Biochemist: The target is a KTSC domain-containing protein from Mesorhizobium, and the binder is a nanobody.

Target sequence: MPSTSIRKTEYDPDKRVLSVWFVASGNRYEFEGVPPETFAAFRSAFAKGRYFNEHIRNRFRYRLADNNSG

Starting nanobody: QVQLQESGGGLVQAGGSLRLSCTTSGFTSRIASMSWFRQAPGEEREFVGAIYIDFGITDYADSVKGRFTISRDNAKNTFYLQMNSLKTEDTAVYYCAAQVRDPRTGIVVGGYMYWGQGTQVTVSS

This is the structural model for those sequences.
């Protein structure tokens, strides 16, 4: 069975915001309060979808990102 | 307010199938995930499976993988749990639970869920 399909990620270490783009929706979601060490482990994970499911999903508040620069 | 109501429970023989429904009374666009849990008498509530709509993830407990399938019908604001190859140990009250976006902020808070009232599933040998 295919794992969670993540298209790309970006991390803002100053704000501790992790952005994740999912293949299924094409949407970017921003996860708040993500420590830099968590992002480093996520980036290095063999199975990024599995890491997301175990360590990020349900652990951090999040929102759908607004594409406006506002 | 989002409200959840389970239906479709009942008595079924082992090896049989049953489909549970979880009907939402609010806009489905506010639902970020839908989970199914079950609780047998004298036991703690047990995770069964979930669909994480925002993330495109469907996940199942090992005890039900290959036998249970979660699906949805957006036109009917309804989520389903299809249960096949039922066993007597599947006997429980089944609950649906949703993570919902805050209508003002759009934020989804990890761990917060709105719960239905449950529907009984009884699997006889």
């Amino acid at each position: 069975m295919p794992s969670t399909s993540i298209r790309k990620t970006e991390y803002d270490p100053d704000k501790r915001v992790l952005s994740v783009w999912f293949v299924a929706s094409g949407n970017r979601y921003e996860f708040e309060g993500v420590p830099p060490e968590t992002f480093a482990a996520f980036r290095s994970a063999f199975a990024k979808g599995r890491y997301f499911n175990e360590h990020i999903r349900n652990r951090f508040r999040y929102r759908l990102a607004d594409n406006n620069s506002g | 307010q989002v409200q959840l109501q389970e239906s479709g429970g009942g008595l079924v023989q082992a090896g049989g199938s049953l489909r549970l429904s979880c009907t939402t009374s609010g806009f489905t666009s506010r639902i970020a995930s839908m989970s199914w849990f079950r609780q047998a008498p004298g036991e703690e509530r047990e995770f069964v499976g979930a669909i994480y709509i925002d993330f495109g993830i469907t996940d199942y407990a090992d005890s039900v993988k290959g036998r249970f399938t979660i699906s949805r019908d957006n036109a009917k604001n309804t989520f389903y749990l299809q249960m096949n190859s039922l066993k007597t140990e599947d006997t429980a009250v089944y609950y649906c639970a949703a993570q919902v976006r805050d209508p003002r902020t759009g934020i989804v808070v990890g761990g917060y869920m709105y719960w239905g009232q449950g529907t009984q599933v009884t699997v006889s040998s």

Where do they meet?

Structural biologist: The target's site combines aromatic residues, including Tyr29, Phe52 and Tyr62, with an arginine-rich stretch from Arg57 to Arg63. Every structure and binding effect we discuss is computed, not measured.

Biochemist: Each round alters the best nanobody so far, the incumbent. What does Ile107Lys do?

Structural biologist: Ile107, in CDR3, lies against target Arg61 and Arg63. With lysine, predicted affinity is far lower. No reliable pose emerges, perhaps because the arginines repel the added positive charge.

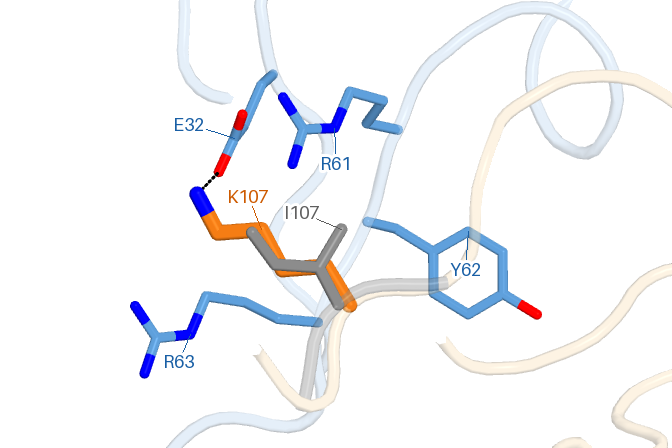
Ile107Lys, with the old side chain gray, the new one orange, and target Glu32, Arg61, Tyr62 and Arg63 blue. Each close-up shows one of several predicted models, with close polar atoms joined by dashes; a bond that most other predictions lack is treated as absent in the text.

Biochemist: And Ala32Pro, in CDR1?

Structural biologist: Ala32 only grazes target Tyr62. Proline scores above it and is carried forward. Its own contact stays marginal, while binder Val109 settles against target Arg61 and binder Gln99 loses its hydrogen bond to target Asn58. Proline may help by restricting the loop's shape.

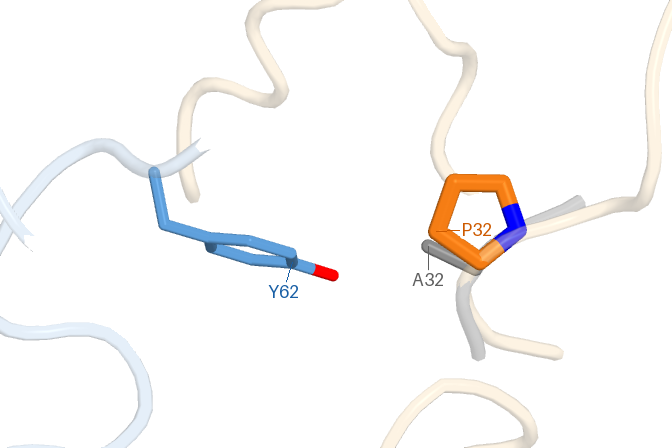
Ala32Pro beside target Tyr62.

Biochemist: What about Val109Thr?

Structural biologist: This CDR3 valine now rests on target Arg61. Threonine scores about level, so valine stays. The Arg61 contact loosens and binder Ile57 leaves target Thr4, apparently at little cost.

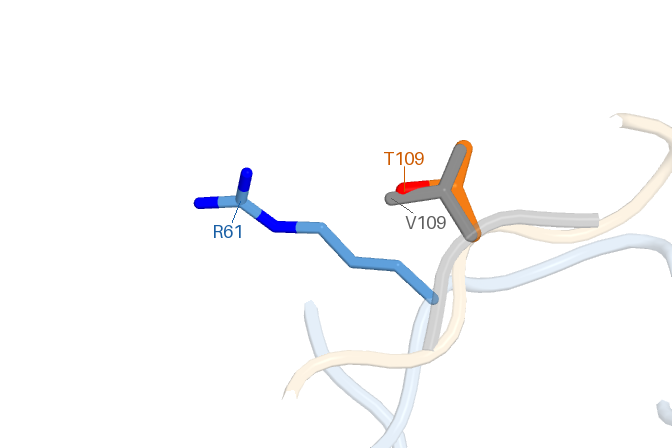
Val109Thr beside target Arg61.

Biochemist: How does Gly56Lys fare?

Structural biologist: Gly56, in CDR2, brushes target Ser3 and Ala24. The variant is predicted to bind more weakly. Lysine leans on Ala24, but binder Asp54 loses a hydrogen bond to target Tyr29, and binder Val109 slips off target Arg61. Positive charge may suit this basic site poorly.

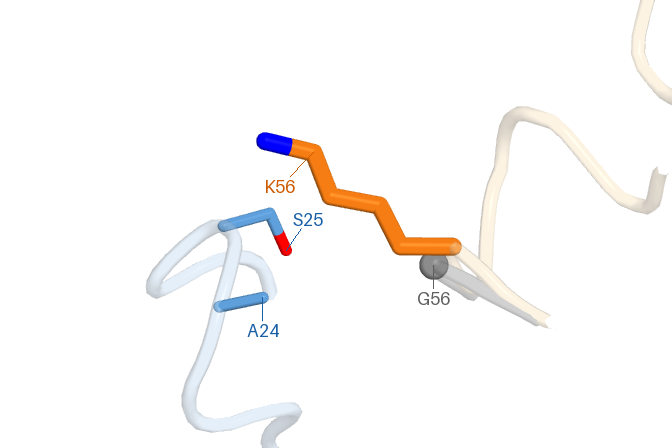
Gly56Lys with target Ala24 and Ser25.

Biochemist: And Arg30Ser/Pro32Ala/Gln99Arg together?

Structural biologist: In CDR1, Arg30 hydrogen-bonds to target Tyr29 and Pro32 skims target Tyr62; Gln99, in CDR3, lightly touches target Asn58 and Tyr62. The combination scores far below the incumbent. Arg99 hydrogen-bonds to target Asn58 and the Arg57 backbone, but Ser30 has no lasting contact, and interactions with target Tyr29, Phe52 and Arg63 are lost elsewhere. No single substitution can be blamed.

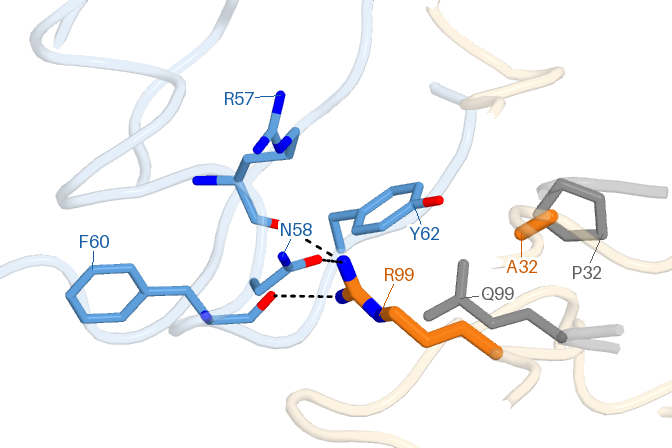
Gln99Arg and Pro32Ala with target Arg57, Asn58, Phe60 and Tyr62.

Biochemist: What does Gly56Ile give?

Structural biologist: It replaces the same glycine near target Ser3 and Ala24. Predicted affinity is essentially unchanged, and glycine stays. Isoleucine meets target Ala24 and Ser25. Binder Asp54 again loses a hydrogen bond to target Tyr29, so neither that loss nor bulk alone seems to explain lysine's penalty.

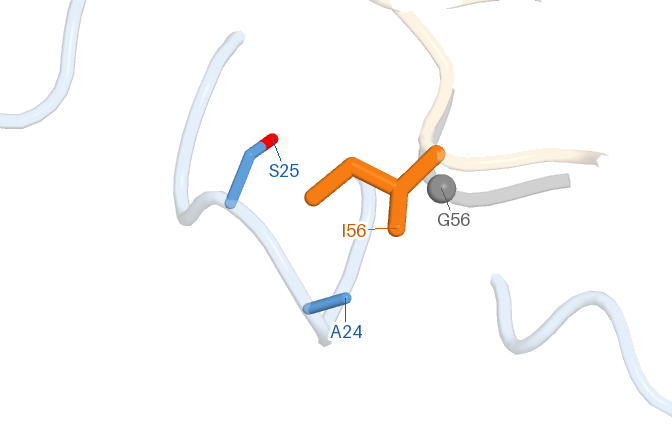
Gly56Ile with target Ala24 and Ser25.

Biochemist: Next door in CDR2, Phe55Met?

Structural biologist: Phe55 nestles among target Phe22, Tyr29, Phe31, Phe52, Arg57 and Tyr62. Methionine is computed to be strongly unfavorable, with no dependable pose. A flexible chain probably cannot match a flat ring in this aromatic pocket.

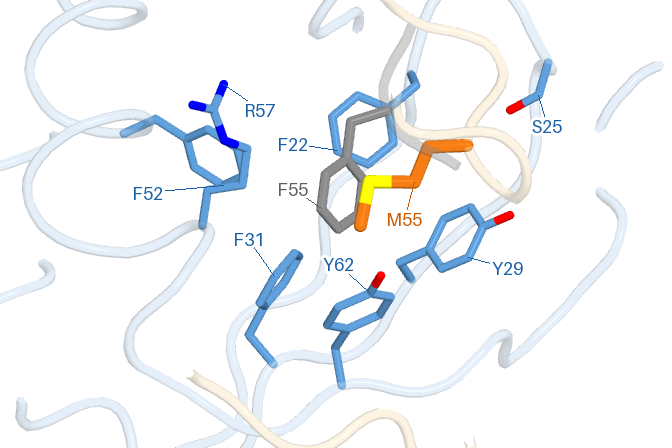
Phe55Met amid target Phe22, Tyr29, Phe31, Phe52, Arg57 and Tyr62.

Biochemist: What of Pro32Ala/Asp54Glu/Met113Asn?

Structural biologist: Asp54, in CDR2, sits against target Tyr29 and Tyr62 and hydrogen-bonds to both. Pro32 grazes that Tyr62, and Met113, in CDR3, has no stable contact. Predicted affinity is much lower, and the pose is uncertain. Glutamate's extra length could disrupt the hydrogen bonds, though its effect isn't isolated.

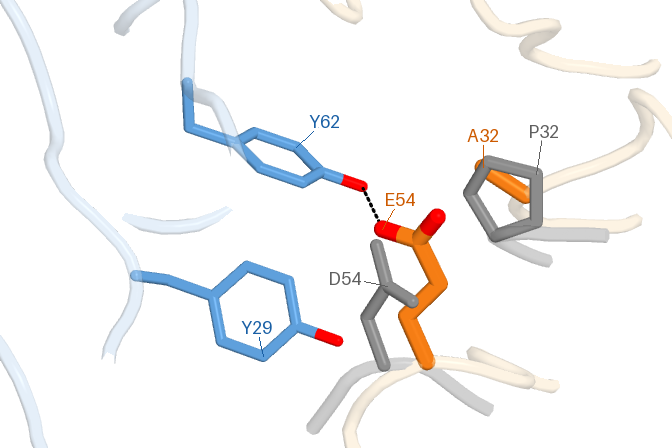
Asp54Glu and Pro32Ala with target Tyr29 and Tyr62.

Biochemist: And Tyr52Asp/Asp54Leu/Ile107Trp?

Structural biologist: Tyr52, in CDR2, lies on target Arg57 and hydrogen-bonds to target Asn58. Asp54 holds the target tyrosines, and Ile107 meets target Arg61 and Arg63. This variant is predicted to bind far more weakly and cannot be placed reliably. Leucine cannot make aspartate's side-chain hydrogen bonds, but any of the substitutions could contribute.

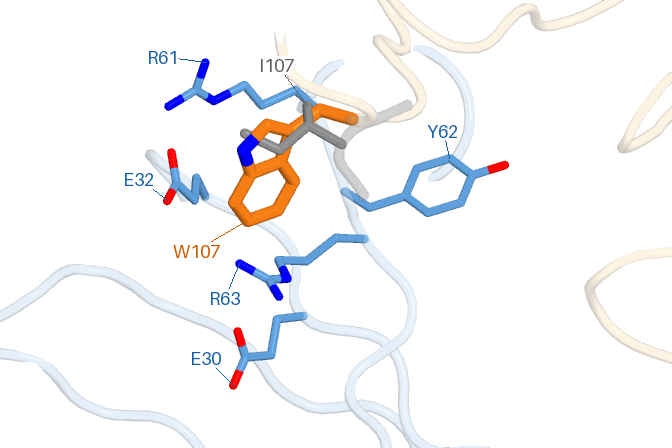
Ile107Trp with target Glu30, Glu32, Arg61, Tyr62 and Arg63.

Biochemist: What about Tyr52Trp alone?

Structural biologist: The tyrosine engages target Arg57 and Asn58. Tryptophan scores far below it. It still lies on Arg57, but the Asn58 hydrogen bond goes, as does binder Val109's contact with target Arg61. The larger ring may fit badly here.

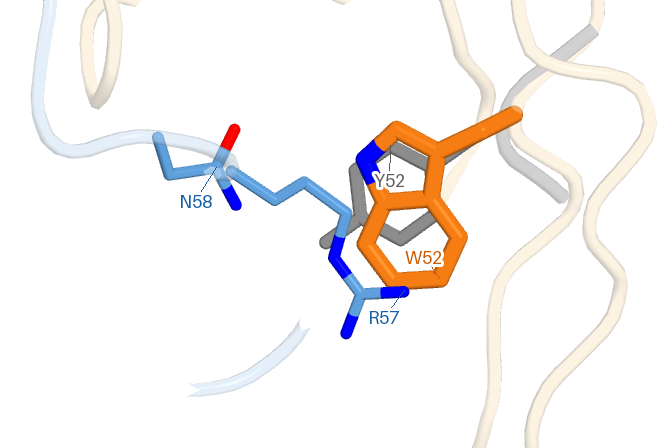
Tyr52Trp with target Arg57 and Asn58.

Biochemist: And Phe55Asn?

Structural biologist: Phe55 occupies the target's aromatic pocket. Asparagine is computed to be highly unfavorable and yields no trustworthy pose. A small polar amide would probably leave that largely hydrophobic space unfilled.

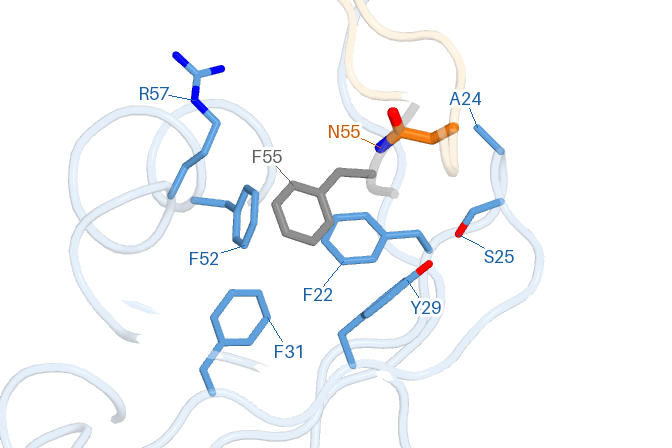
Phe55Asn, laid onto the earlier design's pose, with target Phe22, Tyr29, Phe31, Phe52 and Arg57.

Biochemist: How about Ile53Met?

Structural biologist: Although in CDR2, Ile53 makes no sustained target contact. Predicted affinity hardly moves, and the incumbent stays. Methionine makes none either, which probably explains the indifference.

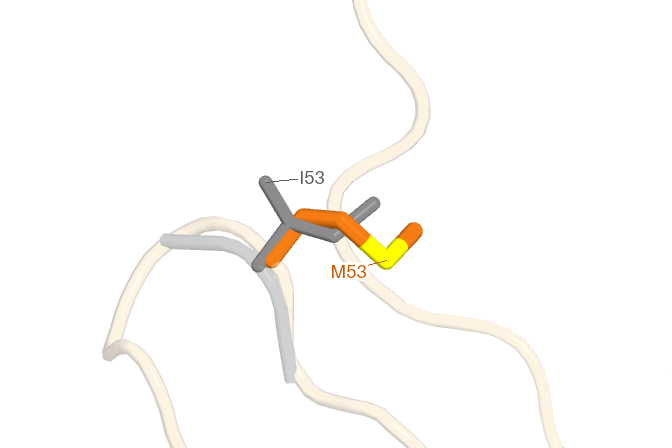
Ile53Met, with no target residue close enough to draw.

Biochemist: What happens with Gly110Pro?

Structural biologist: Gly110, in CDR3, also lacks a steady contact. The proline variant is predicted to bind more tightly and becomes the incumbent. Its ring fits against target Asn58, Phe60 and Arg61. Binder Gln99 regains its hydrogen bond to target Asn58, while binder Val109 eases off target Arg61. Added surface and a stiffer backbone may both help.

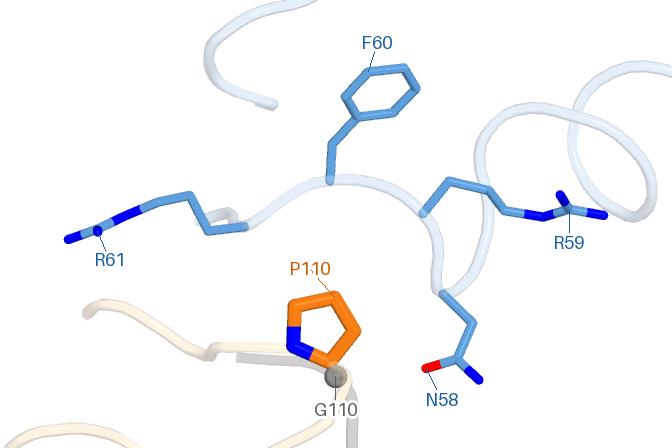
Gly110Pro with target Asn58, Arg59, Phe60 and Arg61.

Biochemist: And Arg30Leu/Phe55Ile/Gly106Asp?

Structural biologist: Arg30 hydrogen-bonds to target Tyr29, Phe55 fills the pocket, and Gly106, in CDR3, skims target Tyr62 and Arg63. The set scores far below the incumbent, without a credible pose. Losing the pocket's ring is a plausible cause, given the earlier single substitutions there.

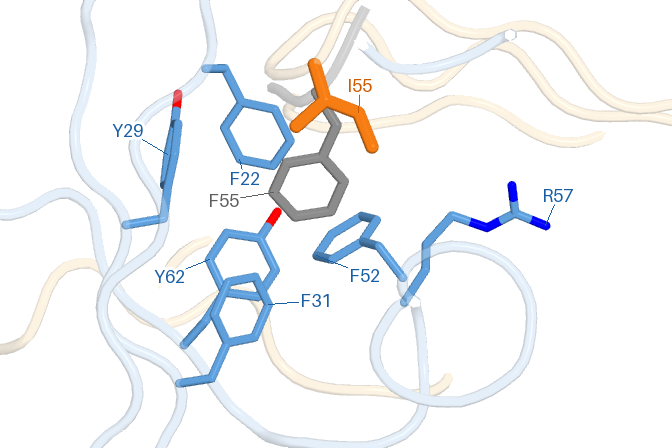
Phe55Ile, laid onto the earlier design's pose, with target Phe22, Tyr29, Phe31, Phe52, Arg57 and Tyr62.

Biochemist: What does Gly106Tyr do?

Structural biologist: The glycine just reaches target Tyr62 and Arg63. Predicted affinity is about the same, so glycine remains. Tyrosine touches them just as lightly, suggesting room for a ring but little for it to grip.

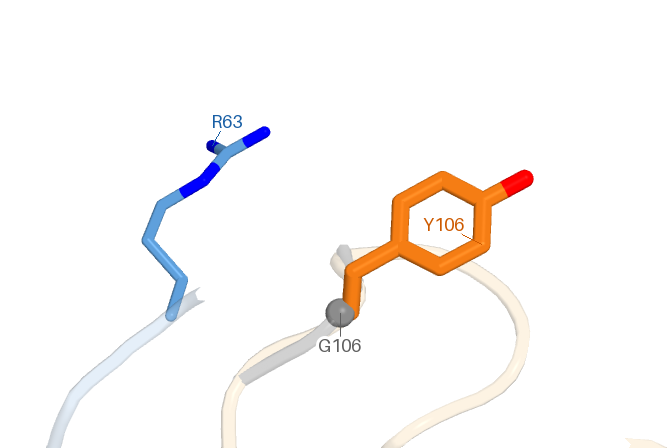
Gly106Tyr beside target Arg63.

Biochemist: And Arg30Trp/Tyr52Phe/Val109Thr?

Structural biologist: In this incumbent, Arg30 hydrogen-bonds to target Tyr29, Tyr52 rests on target Arg57, and Val109 brushes target Arg61. The combination is computed to be favorable and is carried forward. Trp30 lies against target Leu64, Phe52 keeps the Arg57 contact, and Thr109 presses on Arg61. The new hydrophobic contact may help, but the credit cannot be divided; Val109Thr alone was neutral earlier.

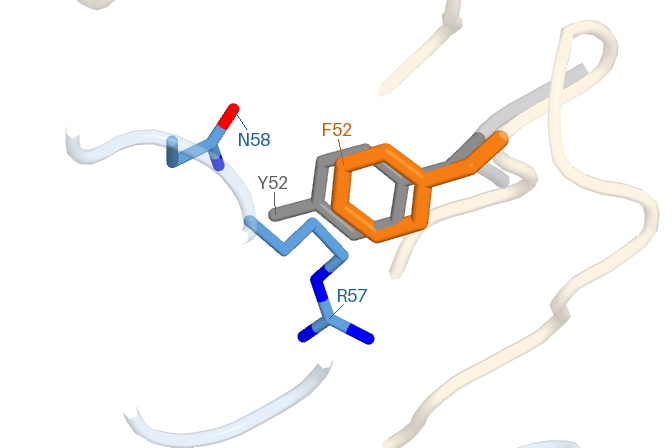
Tyr52Phe with target Arg57 and Asn58.

Biochemist: What about Trp30Met/Phe52Tyr/Phe55Met?

Structural biologist: Binder Trp30 covers target Leu64, binder Phe52 meets target Arg57, and Phe55 sits in the pocket. Predicted affinity is far lower. Met30 has no lasting contact, while Tyr52 hydrogen-bonds to target Arg57 and Asn58. Met55 touches the same pocket residues, yet binder Asp54 lets go of target Tyr62, and binder Gln99 loses its bond to target Asn58. Since Phe55Met alone was also very unfavorable, merely touching the pocket seems insufficient.

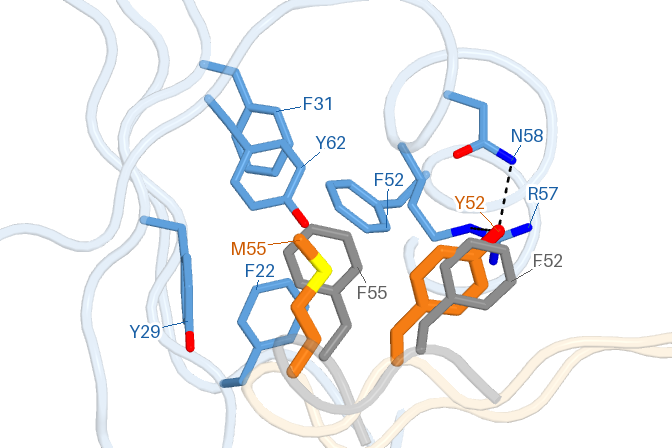
Phe55Met and Phe52Tyr with target Phe22, Tyr29, Phe31, Phe52, Arg57, Asn58 and Tyr62.

Biochemist: And Phe55Ser/Thr109Ser/Pro110Glu?

Structural biologist: Phe55 fills the pocket, Thr109 contacts target Arg61, and Pro110 lines the target loop from Asn58 to Arg61. The variant is predicted to bind much more weakly, and its placement is unresolved. Serine probably leaves the pocket empty, and losing proline may add to the cost.

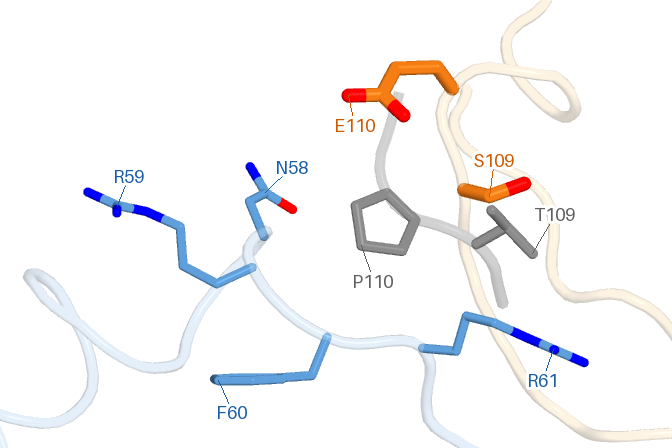
Pro110Glu and Thr109Ser, laid onto the earlier design's pose, with target Asn58, Arg59, Phe60 and Arg61.

Biochemist: Which design ranks highest overall?

Structural biologist: The one carrying Arg30Trp/Ala32Pro/Tyr52Phe/Val109Thr/Gly110Pro. Its predicted affinity is far higher than the starting nanobody's, and its interface is modelled with confidence.

Its sequence: QVQLQESGGGLVQAGGSLRLSCTTSGFTSWIPSMSWFRQAPGEEREFVGAIFIDFGITDYADSVKGRFTISRDNAKNTFYLQMNSLKTEDTAVYYCAAQVRDPRTGIVTPGYMYWGQGTQVTVSS

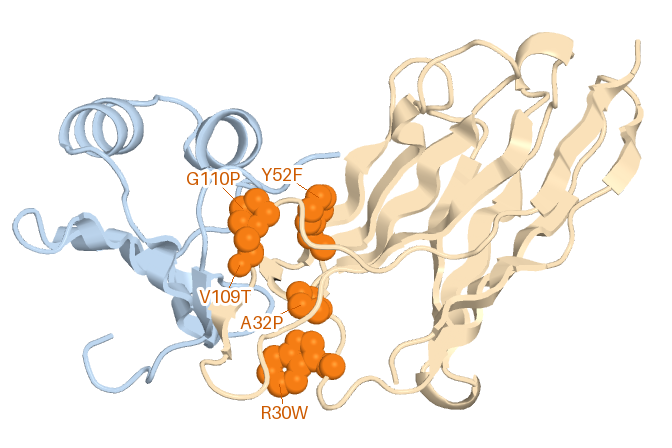
The whole final complex, with the target pale blue, the binder pale orange, and side chains that differ from the start as orange spheres.

Biochemist: So what does this target want from a binder?

Structural biologist: The predictions favor a CDR2 with Phe55 in the aromatic pocket and Asp54 hydrogen-bonded to target Tyr29 and Tyr62, though that aspartate was only replaced in combinations. Target Arg57 takes a phenylalanine or tyrosine at binder position 52 and a salt bridge from binder Asp59.

In CDR3, they favor Ile107 against target Arg61, Val108 pairing backbones with target Tyr62, and Pro110 along the target loop. In CDR1, they favor Pro32 and possibly Trp30. Binder positions 53, 56, 106 and 109 tolerate the uncharged replacements tried singly. The predictions argue against lysine at binder position 56 or 107, tryptophan at 52 and, most consistently, giving up the ring at 55.